Scientist: The target is a TFIIEalpha/SarR/Rpc3 HTH domain-containing protein from unclassified Theionarchaea, possibly just one domain of it: MQLKVKKRLDIVQYAMDAMGQVAEDIRGQSTVGSVQVLLRLSDGEITPQDLADILREDEDEIAESLEIFEEFGIVDIVDPDIPSYQYNGYPEEIKFLLANKAAVKKKFEDAITHIEEMISQQTAQTETEKKDLDILSSMTAQMRKDYDI

The starting binder is a nanobody: QVQLQESGGGLVQAGGSLRLSCAASERLSSVNVMGWFRQGPGKEREFAAAINLRNDLTYYADSVKGRFTISRDNDKNTVYLQMNSLKPDDTAVYYCAASRALRRLLRGRPDGGNYWGQGTQVTVSS

With each chain numbered sequentially, how does it sit?

Colleague: Its CDR loops cover an acidic patch. From CDR3, Arg103, Arg104 and Arg107 form salt bridges with Glu67 on a target helix, while Arg100, Ala101 and Leu102 lie against the target's Glu70 and Glu71. From CDR2, Asn52, Arg54 and Asn55 gather around Asp76 on a target strand, and Tyr59 rests on the target's Ile77 and Pro80. These structures and all effects on binding are a model's informed guesses, not measurements.

Scientist: Taking that as the working design, what does Arg100Leu + Arg103Lys do to the nanobody?

Colleague: It is predicted to diminish binding greatly. Arg100 lies against the target's Glu71, and Arg103 touches Ala63 while pairing with Glu67. Lysine keeps the charge but lacks arginine's broad hydrogen-bonding head, and leucine is uncharged. The mutant has no reliable placement, so I can't say which change matters.

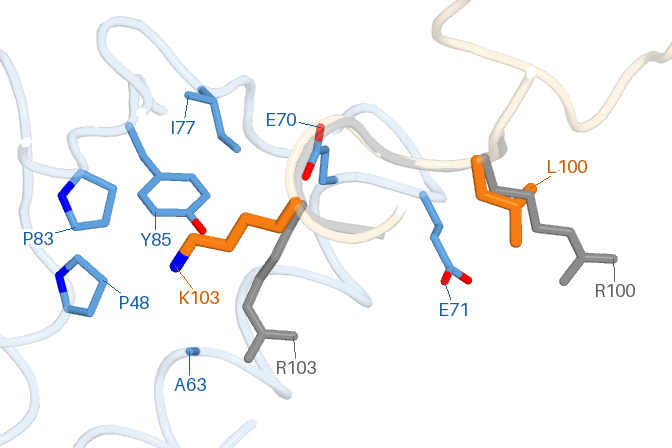
Arg100Leu + Arg103Lys laid onto the earlier pose near Ala63, Glu70 and Glu71, with old side chains gray, new ones orange and target residues blue. The close-ups each come from a single predicted structure, whose polar contacts are dashed; the text follows the consensus of the predictions, so the two can differ.

Scientist: What about Asn32Ser + Asn52Ser + Leu102Tyr?

Colleague: That ranks far lower. Asn32, in CDR1, hydrogen-bonds to the backbone of the target's Glu71, and Asn52 to its Asp76. Serines may be too short for either job, while tyrosine may crowd the spot where Leu102 meets the target's Ile77. No trustworthy pose emerges to check this.

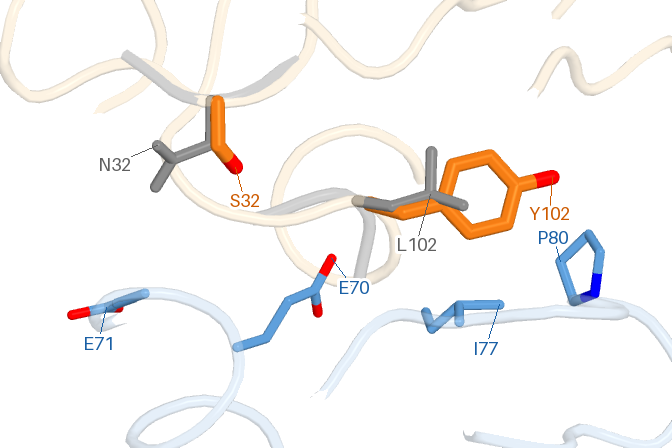
Asn32Ser and Leu102Tyr overlaid on the earlier pose by target Glu70, Glu71 and Ile77.

Scientist: And Tyr59Phe + Leu106Ile?

Colleague: The pair is expected to hurt badly. Phenylalanine keeps the ring but lacks the hydroxyl with which Tyr59 hydrogen-bonds to the backbone of the target's Ile77. Leu106 only grazes the target's Pro80, so I suspect the hydroxyl, though the mutations come together and the docking is uncertain.

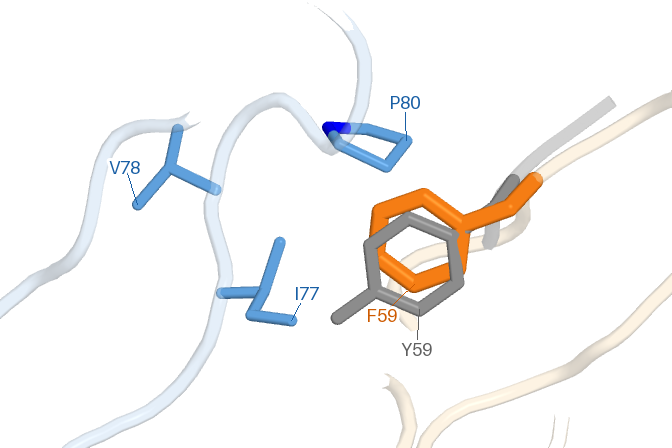
Tyr59Phe beside target Ile77, Val78 and Pro80.

Scientist: How does Arg54Tyr + Arg103Glu + Arg104Gly fare?

Colleague: It ranks much lower. Arg54 pairs with the target's Asp76, and the other two arginines with its Glu67. All those positive charges go, and the new glutamate probably faces an acid that repels it. The model can't settle on a binding mode.

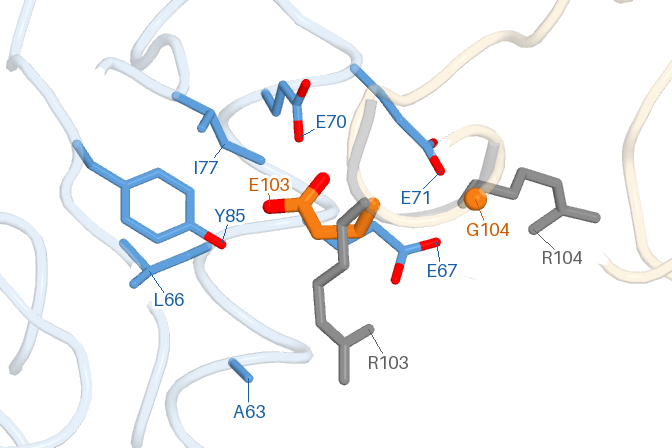
Arg103Glu and Arg104Gly superimposed on the earlier pose near target Ala63, Glu67 and Glu70.

Scientist: Suppose we take Arg103Leu + Arg107Gly?

Colleague: Predicted binding diminishes sharply. Both arginines form salt bridges with the target's Glu67. Leucine could still lean on the helix but can't pair with an acid, and glycine may loosen the loop. That is inference, since the mutant's position is unresolved.

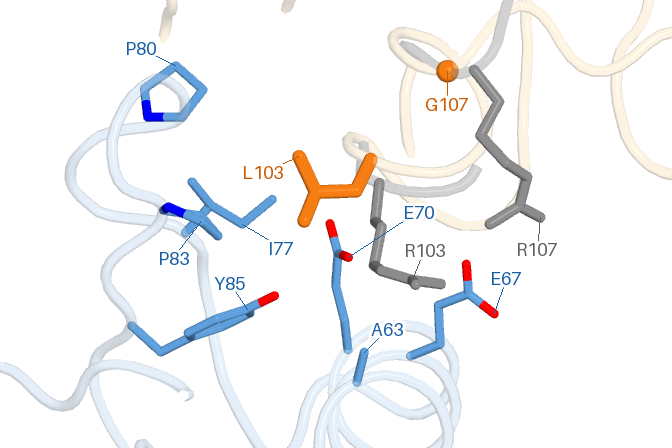
Arg103Leu + Arg107Gly near target Ala63, Glu67 and Glu70.

Scientist: And with a CDR2 mutation as well, Leu57Ile + Arg103Leu + Arg107Gly?

Colleague: This too ranks far below the working design, with no dependable pose. Leu57 just brushes the target's Ile77 and Gln86, and isoleucine there evidently doesn't make up for removing the same partners of Glu67.

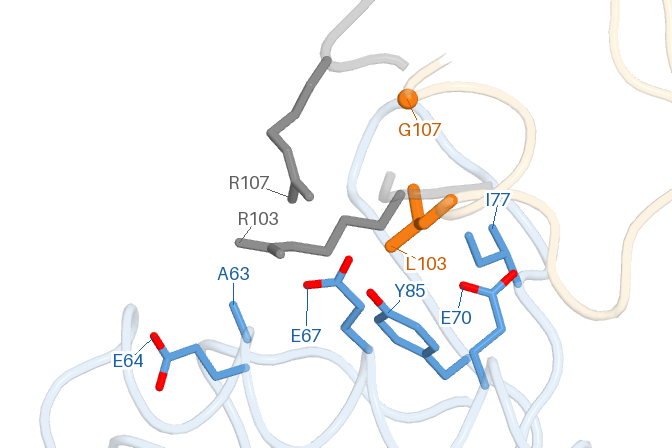
Arg103Leu and Arg107Gly with target Ala63, Glu64 and Glu67.

Scientist: What happens with Arg54His + Arg100Gln + Leu102Arg?

Colleague: A large drop in binding is predicted. Histidine is shorter than Arg54 and mostly neutral, a poor substitute against the target's Asp76. Glutamine replaces the arginine beside its Glu71, and a charge replaces the leucine on its hydrophobic Ile77. Any of these could contribute, and there is no convincing complex to inspect.

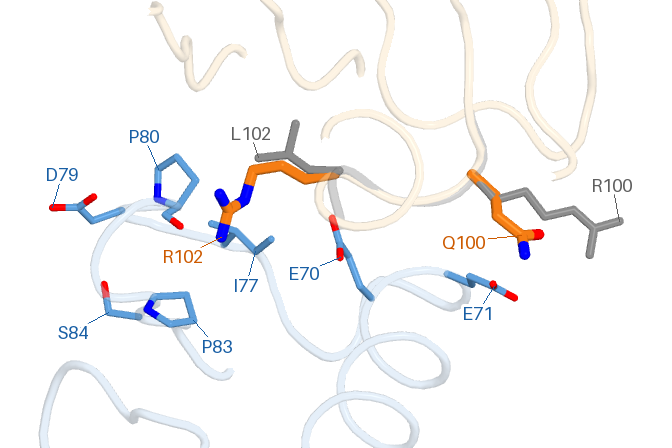
Leu102Arg and Arg100Gln laid onto the earlier pose by target Glu70, Glu71 and Ile77.

Scientist: How about Asn55Arg + Arg109Tyr + Asn114Asp?

Colleague: It is predicted to boost binding and becomes the working design. Asn55 offers the target's Asp76 a hydrogen bond. Arg55 instead forms a salt bridge with it, lies along Asp76 and Asn88, and hydrogen-bonds to the backbone of the target's Gly73. In CDR3, Arg109 has no lasting contact, whereas Tyr109 rests on the target's Glu67 and hydrogen-bonds to it. Position 114 has no stable contact with either side chain.

Elsewhere, the binder's Arg100 gains a salt bridge with Glu71, Tyr59 reaches Val78 and Leu106 settles onto Pro80, while Arg107 loses its bridge to Glu67. Both Arg55 and Tyr109 plausibly suit these acids, but I can't divide the credit.

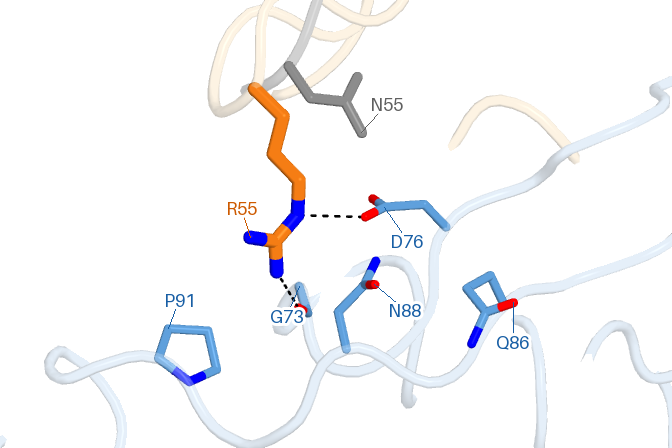
Asn55Arg among target Gly73, Asp76 and Asn88.

Scientist: From there, what does Arg100Ala + Gly108Gln do?

Colleague: It ranks far higher, so both mutations are carried forward. Ala100 still touches the target's Glu71 but gives up the salt bridge, and position 108 makes no persistent contact before or after. The contacts don't explain the gain. Perhaps alanine relieves crowding in an arginine-rich loop, or glutamine restricts a backbone that glycine leaves flexible.

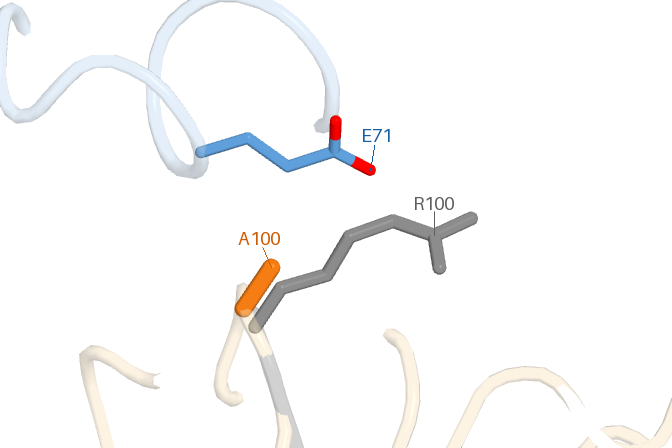
Arg100Ala next to target Glu71.

Scientist: Next, Tyr59Lys + Arg104Gln?

Colleague: That is expected to hurt severely. The nanobody adopts a different pose, with Lys59 against the target's Phe72, where Tyr59 has been holding Ile77 and Pro80. Gln104 makes no steady contact, in place of Arg104's salt bridge and packing with the target's Glu67. Changing contacts on both the strand and the helix may leave too little to fix the orientation.

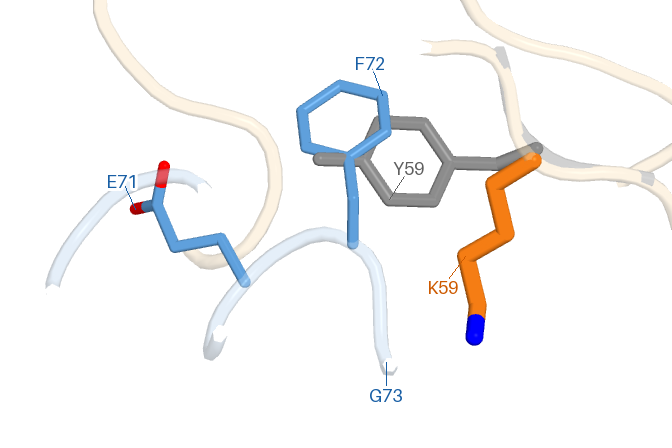
Tyr59Lys near target Glu71, Phe72 and Gly73, with the old binder laid onto the new pose.

Scientist: What of Asn32Arg + Ala100Lys?

Colleague: It ranks lower. Arg32 keeps the hydrogen bond to the backbone of the target's Glu71, touches Phe72 and Gly73, and pairs with Glu93. Lys100 adds a salt bridge with Glu71, which the binder's Ala101 now touches too. However, Arg54 loses its packing on the target's Gly73, and Arg55 its packing on Asp76. The long side chains may disturb CDR2, and exposed salt bridges often yield little because both charges must shed water.

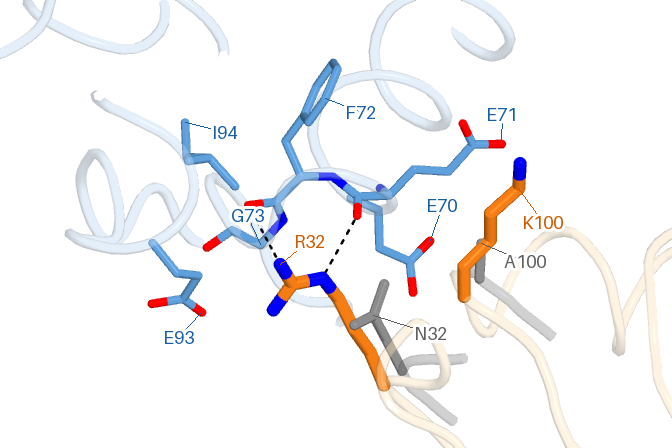
Asn32Arg + Ala100Lys with target Glu71, Phe72, Gly73 and Glu93.

Scientist: And Arg55Leu + Leu102Met + Leu106Met?

Colleague: Binding is predicted to diminish steeply, and the fit becomes uncertain. Leucine can supply neither Arg55's salt bridge with the target's Asp76 nor its hydrogen bond to Gly73. The methionines replace leucines on the target's Ile77 and Pro80. They are chemically milder changes, but can't be cleared of blame.

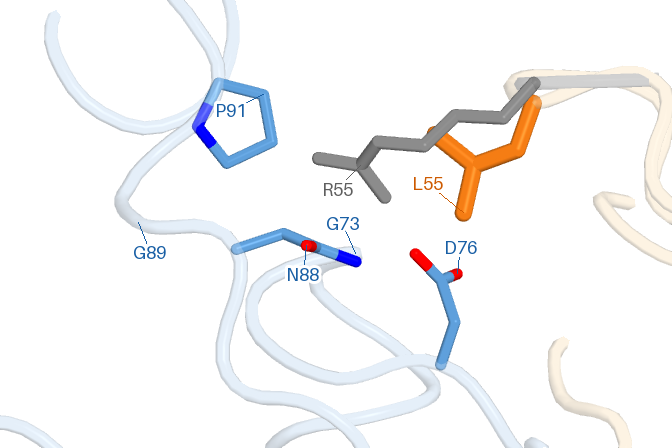
Arg55Leu overlaid on the earlier pose by target Gly73, Asp76 and Asn88.

Scientist: Where does Tyr59Ser + Tyr109Trp land?

Colleague: Far lower in the ranking. Serine has a hydroxyl, but probably can't reach the backbone of the target's Ile77 or cover Pro80 as Tyr59 does. Tryptophan is bulkier than Tyr109 and lacks the hydroxyl suited to the target's Glu67. The model offers no firm arrangement for this mutant.

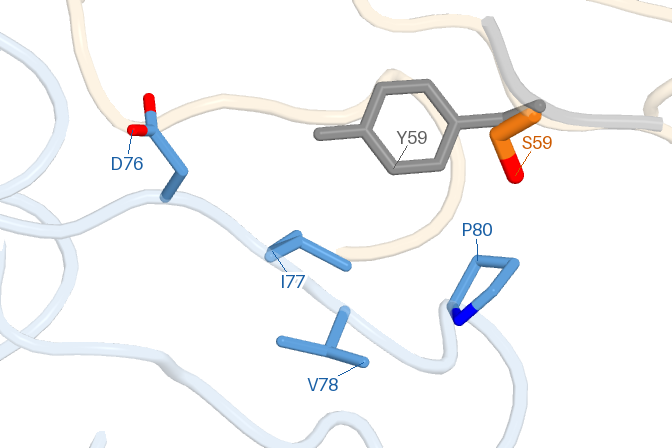
Tyr59Ser superimposed on the earlier pose near target Ile77, Val78 and Pro80.

Scientist: What does Leu57Arg + Leu106Met do?

Colleague: It is expected to hurt. In the working design, Leu57 lies against the target's Asp76. Arg57 instead touches Val78 and hydrogen-bonds to the backbone of Ile77, without pairing with the acid. Met106 sits on the target's Pro80, as leucine does. Uncovering Asp76 or adding flexible side chains may carry a cost, but the contacts give no clear answer.

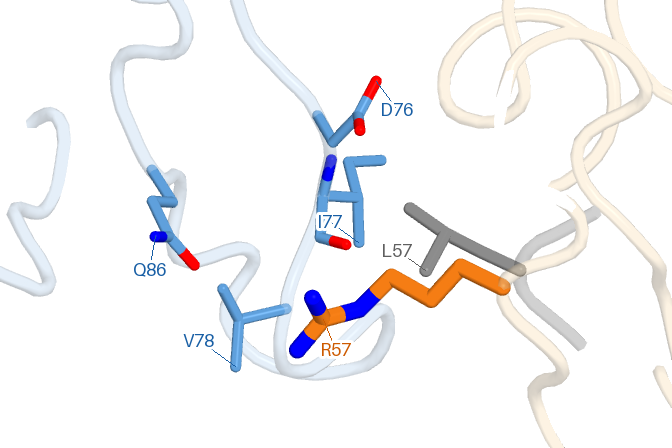
Leu57Arg beside target Asp76, Ile77 and Val78.

Scientist: How about Ala101Leu + Leu106Tyr?

Colleague: That mutant ranks much lower and can't be placed with confidence. Ala101 sits against the target's Glu70, right where the backbone of the binder's Leu102 hydrogen-bonds, so a larger side chain could push the loop away. Tyrosine may likewise be too big for Leu106's place on the target's Pro80.

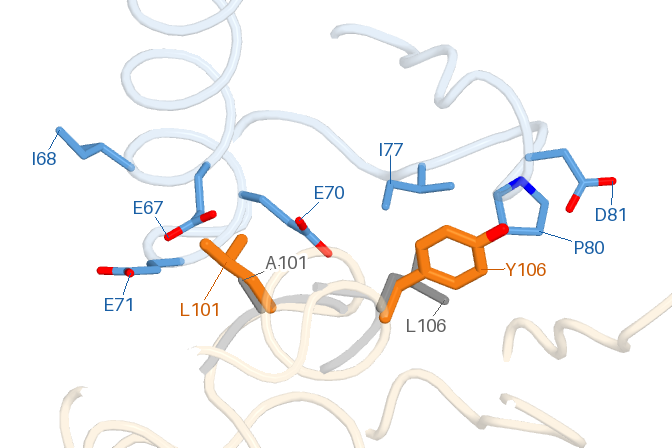
Ala101Leu + Leu106Tyr laid onto the earlier pose near target Glu70, Glu71 and Pro80.

Scientist: And Arg54Gly + Arg55Glu + Tyr109Phe?

Colleague: The prediction is greatly diminished binding. In the working design, Arg54 lies on the target's Gly73 and Pro91 and pairs with Glu93, which glycine can't do. Glu55 would bring a like charge toward the target's Asp76, and Phe109 has no hydroxyl for its Glu67. Without a credible pose, these remain suspects.

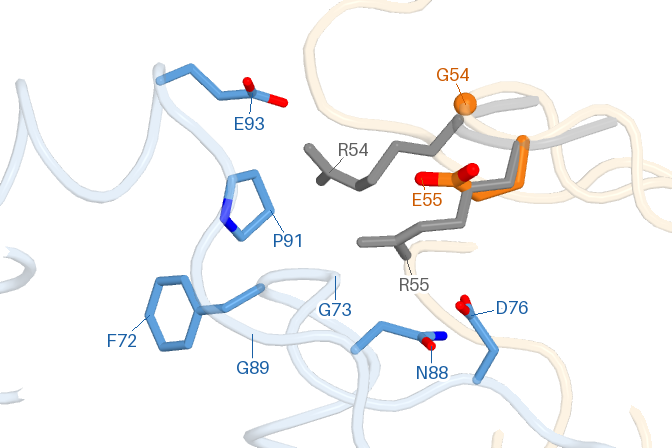
Arg54Gly and Arg55Glu overlaid on the earlier pose by target Gly73, Asp76, Pro91 and Glu93.

Scientist: What about Arg55Phe + Tyr59Glu + Tyr109Lys?

Colleague: It is expected to hurt a great deal, and no clear docking emerges. Phenylalanine can't pair with the target's Asp76 as Arg55 does, and glutamate removes Tyr59's ring from Ile77 and Pro80. Lysine might pair with the target's Glu67 in place of Tyr109, but any benefit falls short.

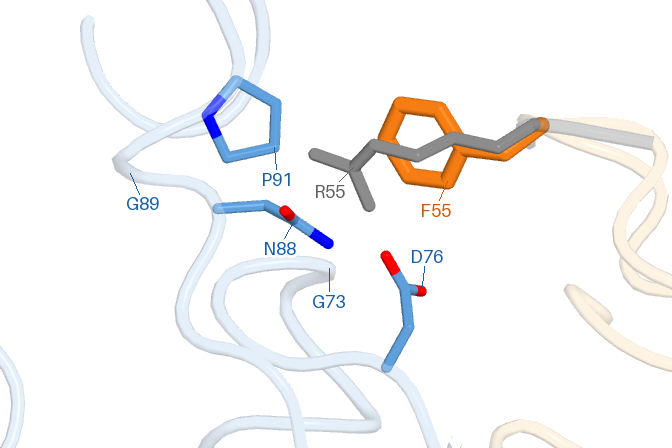
Arg55Phe superimposed on the earlier pose near target Gly73, Asp76 and Asn88.

Scientist: So which design comes out best?

Colleague: The one carrying Asn55Arg + Arg100Ala + Gly108Gln + Arg109Tyr + Asn114Asp. It ranks far above the start, and its interface is predicted with confidence: QVQLQESGGGLVQAGGSLRLSCAASERLSSVNVMGWFRQGPGKEREFAAAINLRRDLTYYADSVKGRFTISRDNDKNTVYLQMNSLKPDDTAVYYCAASAALRRLLRQYPDGGDYWGQGTQVTVSS

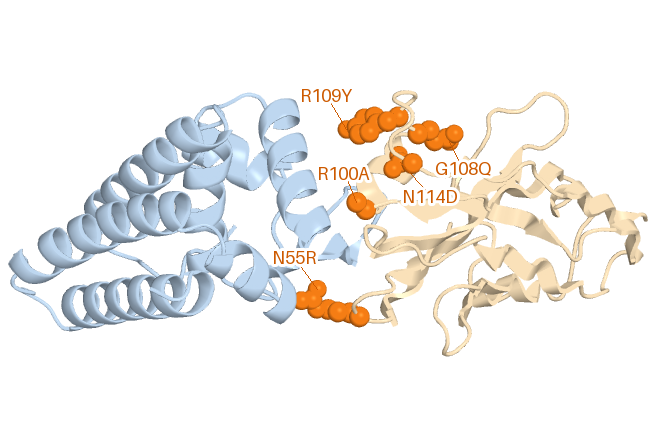
The final complex, target pale blue and binder pale orange, with side chains that differ from the start as orange spheres.

Scientist: What does this target want from a binder?

Colleague: The predictions favor well-placed arginines against its acids: binder positions 54 and 55 for Glu93 and Asp76, and 103 and 104 for Glu67, joined by a tyrosine at 109. Along the target's strand and adjoining loop, they favor tyrosine at 59, offering both a ring and a hydroxyl, with leucines at 57, 102 and 106. Asparagines at 32 and 52 supply hydrogen bonds, and alanines at 100 and 101 let CDR3 lie close to the helix.

They disfavor mutants that strip those arginines, put acids opposite the target's own, replace Tyr59 or add bulk at 101 and 102. Extra positive charge is no sure gain either, as the mutants with Arg32 and Lys100 or with Arg57 rank lower. Since every mutant combines changes, each single-position preference remains an inference.